Designing an antibody Fv against bacterial chorismate mutase

Target, chorismate mutase: MKIEDLRIEIDAIDDELLRLLNRRAQLAIEVGTLKLAAGLPLYDPDREQRILTRLCHTNTGPLDHQAITKLFERIIQEARRIESHAAEVAGATVIREV

Starting antibody Fv: VH: EVQLVESGGGLIQPGGSLRLSCVVSGFNISKSKMSWIRQAPGKGLEWVSVIGGGGSTNYADSVKGRFTISRDSSQNTLYLQMNSLRAEDTAVYYCARDKAGLDAWGQGTLVTVSS VL: DIQMTQSPSPLSASVGDRVTITCQASQDIWVFLNWYQQKPGKAPKLLIHDAKSLQAGVPSRFSGSGSGTDFTFTISSLQPEDIATYYCQQDWGNYLTFGGGTKVEIK

This is the structural model for those sequences.
């Protein structure tokens, strides 16, 4: 098999990664909506640490803890931006302003 | 109950080869992150090699090119093939499982490299 | 490579004393630092993972703190059975690095 065959497989994996990232983002928006209804803060740094450490401890490699942490920090950061934007668009009454 | 048992240590001349085995029970080695750690007499702990759950490997610079970590999932056994042994490789060799730290260790097997 | 500098080494203390061991990483390793206890003739035993998380069955007098480059391991009241050598260890990269160890002795 040639490099081209491996690249075709990588491309297919990237398509799946993109699909999964968008699904994760949609679920993060739904969780954020439930948090607002319950009066809970959107930002939860303890939960984020639990996500990152859990992923590192279940990871099979070849990515290491540093790589997993950096990748998922970015994924979580982008999900928070999407949550915050959705909250701003939906909220005619922003709870924190009064 | 998680258990790890090392074997295969002994006295060997410089330049010789040994293969260490670590038989595990209480968990499946095939997807586990496993390391070899060594300790020279009276000295501290030194990491030697790791094999990830997905099969990726890495080695300390001091052993790279001479040692090979592997596993046999059907026998639930971790191996360390040690070639071109040197006097500074003399140590007790431990195998350990890595699950939120090295949470399970064997009792160790002594390798002595001497003329 | 990530270097782990551990101090003091050795350490002498009396039963009942508060014992503090520090570990410094040569680069930011966030919380990926573990602490081990080793008694003579025995394999090391994991006490604390991820800087501060206590392993099951480990007495509460043991604790860890820190993140980034500076980490601290504490025994709040030293007991005779705590006489051992203690090691810190990082696993931030795809390799492990141990500190040099701290032998804790009774005065």
């Amino acid at each position: 098999m040639k490099i081209e065959d491996l690249r075709i497989e990588i491309d297919a994996i990237d398509d799946e990664l993109l699909r999964l990232l968008n699904r994760r983002a949609q679920l993060a928006i739904e969780v954020g909506t439930l948090k607002l209804a319950a009066g809970l803060p959107l930002y939860d740094p303890d939960r984020e640490q639990r996500i990152l450490t859990r992923l590192c401890h279940t990871n099979t490699g070849p990515l290491d803890h540093q790589a997993i942490t950096k990748l998922f920090e970015r994924i979580i950061q982008e999900a928070r931006r999407i949550e915050s934007h959705a909250a701003e668009v939906a909220g005619a009454t922003v709870i924190r302003e009064v | 109950e998680v258990q790890l048992v090392e074997s295969g240590g002994g006295l060997i001349q410089p330049g010789g080869s040994l293969r260490l085995s670590c038989v595990v029970s209480g968990f499946n080695i095939s997807k586990s992150k496993m390391s070899w750690i060594r300790q020279a007499p009276g000295k501290g702990l030194e990491w030697v090699s790791v094999i990830g759950g997905g099969g990726s490997t890495n080695y300390a610079d001091s052993v790279k090119g001479r040692f090979t970590i592997s596993r046999d999932s059907s026998q639930n056994t971790l191996y360390l093939q040690m070639n071109s042994l040197r006097a500074e490789d003399t140590a007790v060799y431990y195998c350990a499982r890595d699950k939120a730290g090295l949470d399970a260790w064997g009792q160790g097997t002594l390798v002595t490299v001497s003329s | 490579d990530i270097q782990m500098t551990q101090s003091p080494s050795p350490l002498s203390a009396s039963v009942g004393d508060r014992v503090t061991i520090t570990c410094q990483a040569s680069q930011d390793i966030w919380v990926f630092l573990n602490w081990y206890q080793q008694k003579p003739g025995k394999a090391p035993k994991l006490l604390i993972h991820d800087a501060k998380s206590l392993q099951a069955g480990v007495p509460s007098r043991f604790s860890g703190s820190g993140s980034g480059t500076d980490f601290t391991f504490t025994i709040s009241s030293l007991q005779p059975e705590d006489i051992a050598t203690y090691y810190c260890q990082q696993d931030w990269g795809n390799y492990l690095t141990f500190g040099g160890g701290t032998k804790v002795e009774i005065k």

The site spans target residues Q49, L52, T53, C56, H57, H65, Q66 and T69 in helices, and the loop from N59 to D64. Every structure and binding effect described here is predicted by computation, not measured. Residues are numbered sequentially along each chain, rather than by an antibody scheme.

At the start, heavy-chain G53 and G54 form backbone hydrogen bonds with target T60, while heavy-chain S56 and A100 rest against target P62 and H57, respectively. Light-chain W30, F32, D50, D91 and W92 meet the helices.

1. What does light-chain V31Y+F32E+G93H do? Result: The mutant ranks far lower than the starting design. Light-chain F32 had packed against target C56, H57 and H65, while the other two positions only grazed the target. No reliable pose emerges, so the new contacts are unknown. Replacing an interface ring with a charge may be costly, but this mutant cannot separate the edits.

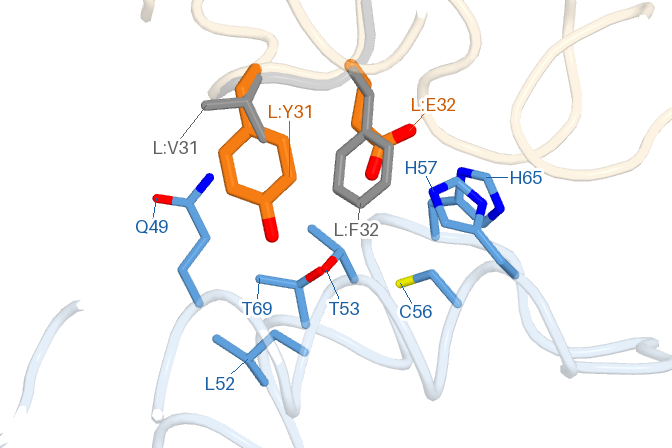
Light-chain F32E and V31Y, overlaid on the earlier design's pose near target Q49, T53, C56, H57 and H65, with old side chains gray, new ones orange and target residues blue. Each close-up shows one of several predicted models, with close polar atoms joined by dashes; only those that persist from model to model count as bonds in the text.

2. How does heavy-chain I29V fare? Result: It ranks about the same and is not kept. Neither side chain at this CDR-H1 position holds a target contact. Elsewhere, light-chain D50 stops packing against target H57, with little apparent consequence.

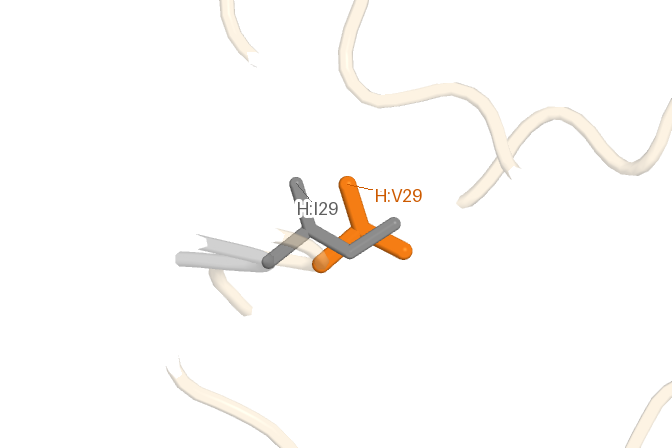
Heavy-chain I29V, with no target residue near enough to draw.

3. What about heavy-chain G54Y with light-chain D50Y+D91I+W92H? Result: The calculation strongly disfavors the combination. The original residues hydrogen-bonded to target T60, H57, H65 and Q66, respectively, and light-chain W92 also lay against target H65, Q66 and T69. The mutant has no dependable pose. Disturbing so many anchors together may explain the loss.

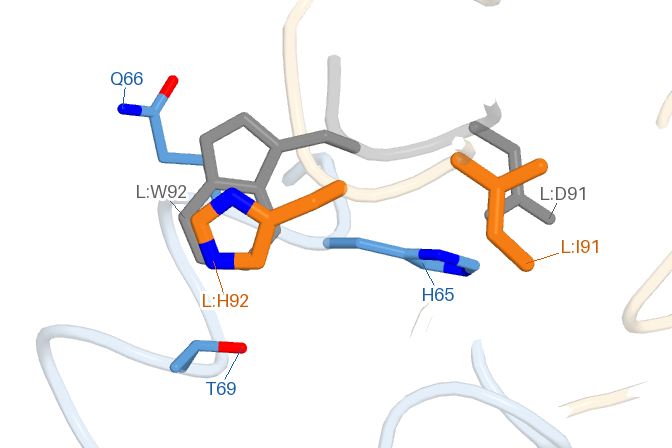
Light-chain W92H and D91I beside target H65, Q66 and T69.

4. What happens with heavy-chain D103P? Result: It is predicted to weaken binding. This CDR-H3 aspartate had no lasting target contact, and the mutant cannot be placed with confidence. Proline restricts the backbone and might distort the base of the loop, though the contacts offer no explanation.

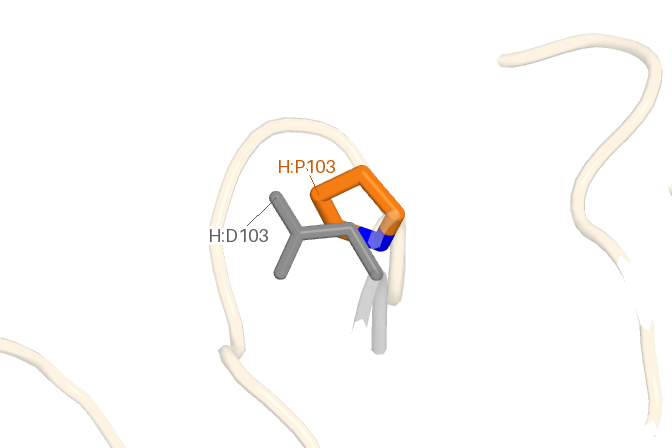
Heavy-chain D103P, with no target residue within drawing range.

5. How does heavy-chain G52F+G53S+K99G compare? Result: It ranks higher and becomes the best design so far. In CDR-H2, G52 only brushed target T60, whereas F52 packs against target T60 and G61. Heavy-chain S53 lightly touches target N59 and T60, lacking the glycine's backbone hydrogen bond in this model. Heavy-chain G99 grazes target H57, where lysine had no steady contact. A ring covering the target loop is a plausible gain, but no edit is isolated.

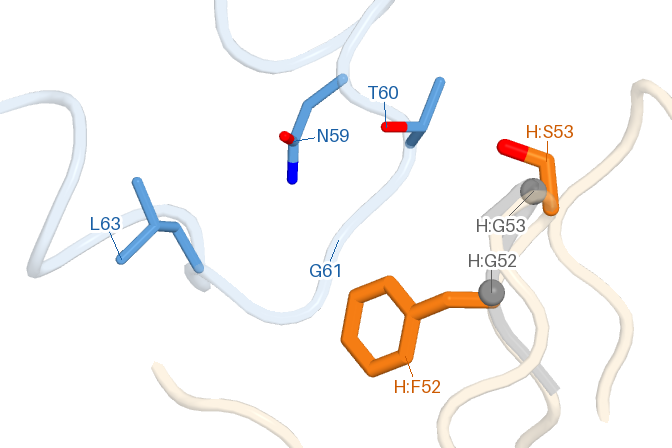
Heavy-chain G52F and G53S beside target N59, T60, G61 and L63.

6. What follows from heavy-chain G54T? Result: The calculation disfavors it. Threonine packs against target T60 and hydrogen-bonds to its backbone, but the glycine's backbone-to-backbone bond disappears, as does the contact between heavy-chain S56 and target P62. Glycine may permit a close fit that a branched side chain disturbs.

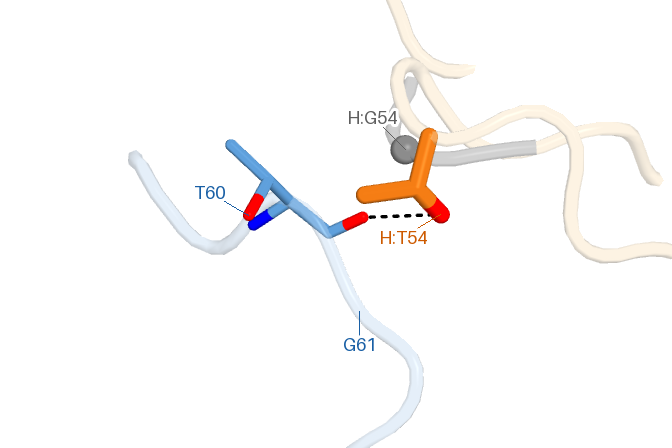
Heavy-chain G54T beside target T60 and G61.

7. What is the effect of heavy-chain N28T? Result: The ranking is essentially unchanged, and the edit is set aside. Neither polar residue at this CDR-H1 position engages the target steadily.

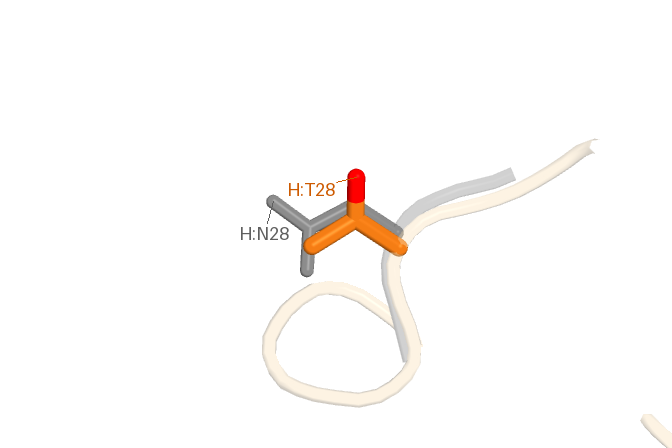
Heavy-chain N28T, with no target residue close enough to show.

8. And light-chain S53T? Result: The calculation shows no clear preference, so serine stays. The extra methyl group in CDR-L2 finds no stable target contact, and serine had none to lose.

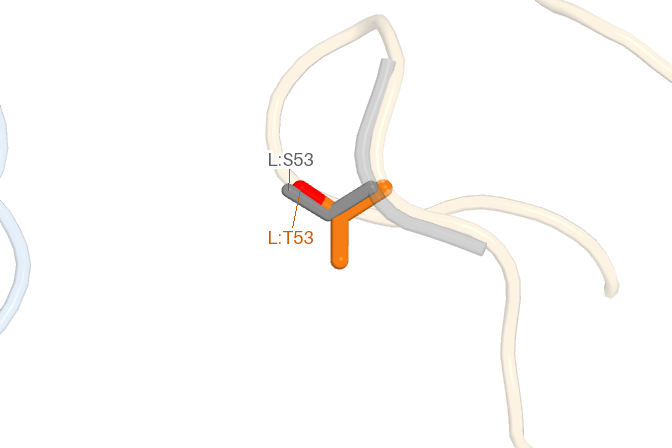
Light-chain S53T, with no target residue in drawing range.

9. How does heavy-chain N28T+T57A with light-chain V31I+G93T fare? Result: It is predicted to strengthen binding, and all four edits are carried forward. Neither heavy-chain position holds a target contact before or after. Light-chain I31 packs against target Q49, which the shorter valine only grazed, and light-chain T93 brushes target Q66 as well as D64.

Nearby, light-chain N94 gains a hydrogen bond to the backbone of target P62, while light-chain W92 loses a hydrogen bond to target Q66 and light-chain D50 loses packing against target H57. Since heavy-chain N28T was neutral alone, the light-chain edits are likelier contributors, though unproven.

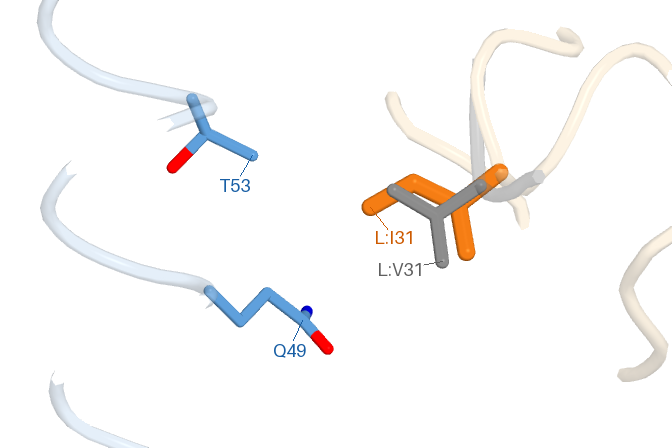
Light-chain V31I beside target Q49 and T53.

10. What comes of heavy-chain K33G with light-chain W30Q+T93D+N94Y? Result: It ranks far below the best design so far. Light-chain W30 had covered target Q49, L52, T53 and T69; glutamine instead hydrogen-bonds to target E73. Light-chain Y94 still packs against target D64, trading a hydrogen bond to target P62 for one to D64. Light-chain D93 remains peripheral, heavy-chain position 33 loses its faint touch on target H65, and heavy-chain F52 stops packing against target T60. Losing the broad tryptophan surface is a likely cost, although the edits are not separated.

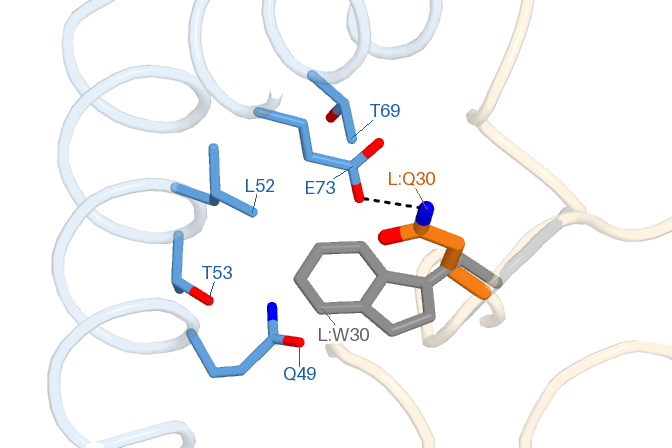
Light-chain W30Q beside target Q49, L52, T53, T69 and E73.

11. What does light-chain D50T do? Result: The calculation favors it, making this the best design so far. Aspartate hydrogen-bonded to target H57; threonine does so too and also packs against it. A small, neutral side chain with both a hydroxyl and a methyl group seems to suit this histidine, perhaps also because it is easier to bury than a charge.

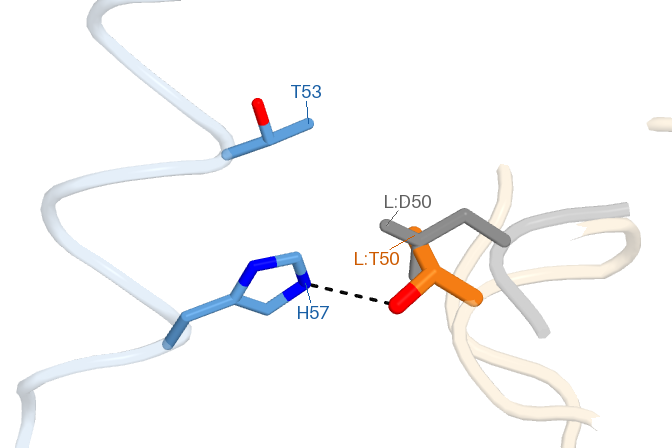
Light-chain D50T beside target T53 and H57.

12. How does light-chain Y95R compare? Result: It ranks about level, so tyrosine remains. Although the edit brings a positive charge into CDR-L3, neither residue keeps a contact with the target.

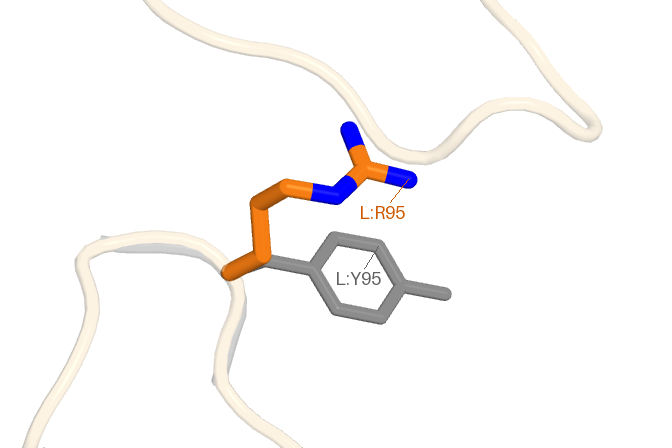
Light-chain Y95R, with no target residue near enough to appear.

13. What about heavy-chain S53G+D98I+G99K+A100P? Result: The mutant ranks lower. In the best design so far, heavy-chain S53 now meets target T60 through packing, a backbone hydrogen bond and a further hydrogen bond; glycine keeps only the backbone bond. Heavy-chain F52 also loses its packing there. Heavy-chain positions 98 and 99 have no steady contact either way, heavy-chain P100 packs against target H57 as alanine did, and light-chain W30 picks up target T53. A looser hold on T60 may be responsible, though CDR-H3 could also have changed shape.

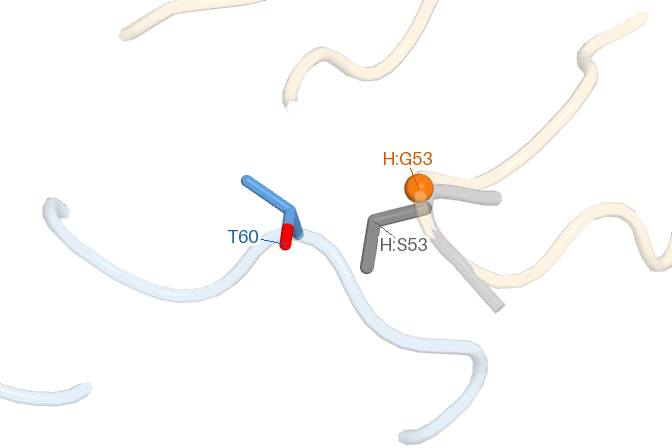
Heavy-chain S53G beside target T60.

14. What happens with heavy-chain F52M and light-chain W30Y+T93L? Result: Binding is predicted to weaken. Heavy-chain M52 keeps target G61 and P62 but loses T60. Light-chain Y30 covers target Q49, L52 and T69 as tryptophan did, while light-chain L93 and I31 gain packing against target Q66 and Q49, respectively. Light-chain T50 shifts to target T53, giving up both its hydrogen bond and its packing with H57. The losses at T60 and H57 may outweigh the gains.

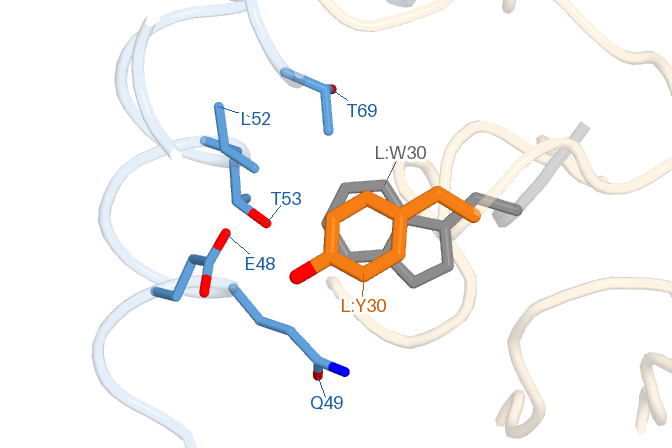
Light-chain W30Y beside target E48, Q49, L52, T53 and T69.

15. What does light-chain F32E do alone? Result: It is strongly disfavored by the calculation. Phenylalanine packed against target C56 and H65. Glutamate still touches H65 and hydrogen-bonds to it, but loses C56. New packing by light-chain W30 and I31, against target T53 and Q49 respectively, does not compensate. This spot appears to prefer a nonpolar ring to a charge, which may also help explain mutant 1.

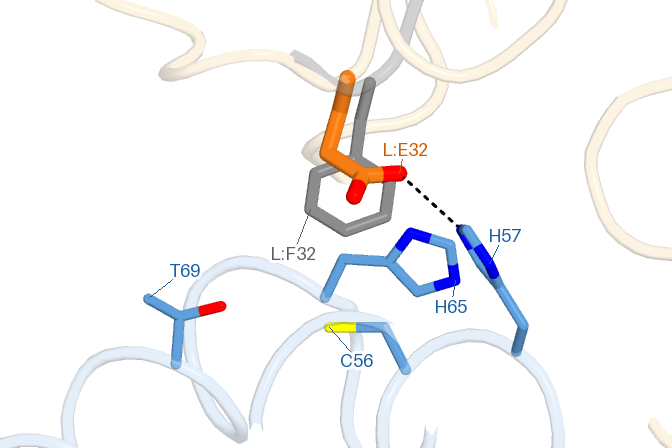
Light-chain F32E beside target C56, H57, H65 and T69.

The best design overall is mutant 11, carrying heavy-chain N28T+G52F+G53S+T57A+K99G and light-chain V31I+D50T+G93T. It ranks far higher than the start, and its predicted interface is moderately confident.

Final design: VH: EVQLVESGGGLIQPGGSLRLSCVVSGFTISKSKMSWIRQAPGKGLEWVSVIFSGGSANYADSVKGRFTISRDSSQNTLYLQMNSLRAEDTAVYYCARDGAGLDAWGQGTLVTVSS VL: DIQMTQSPSPLSASVGDRVTITCQASQDIWIFLNWYQQKPGKAPKLLIHTAKSLQAGVPSRFSGSGSGTDFTFTISSLQPEDIATYYCQQDWTNYLTFGGGTKVEIK

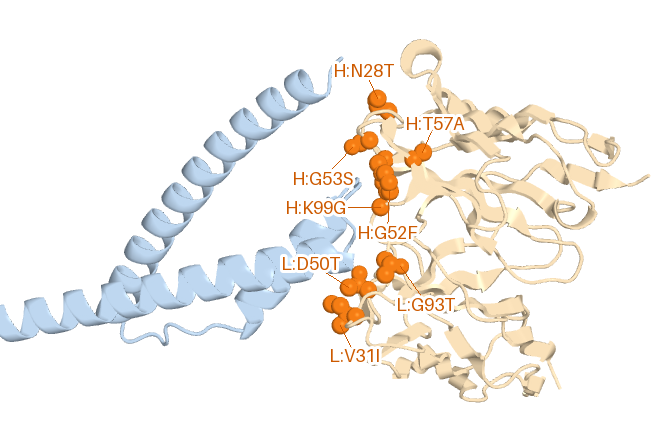
The final complex, with the target pale blue, the binder pale orange and side chains that differ from the start shown as orange spheres.

What does this target want from a binder? Along the helices, the predictions favor aromatic cover: light-chain F32 against target C56 and H65, light-chain W30 against target Q49, L52 and T69, and light-chain W92 against target H65, Q66 and T69. Only F32 was tested alone. At target H57, they favor light-chain T50, a small residue that both packs and hydrogen-bonds, with heavy-chain A100 also in contact.

Along the target loop, the favored design places the ring of heavy-chain F52 over T60 to P62, hydrogen-bonds heavy-chain S53 to T60 and light-chain N94 to P62, and keeps glycine at heavy-chain 54. The predictions argue against glutamate at light-chain 32, threonine at heavy-chain 54, proline at heavy-chain 103, and trading broad packing for a lone polar contact. Conservative edits away from the target make little predicted difference.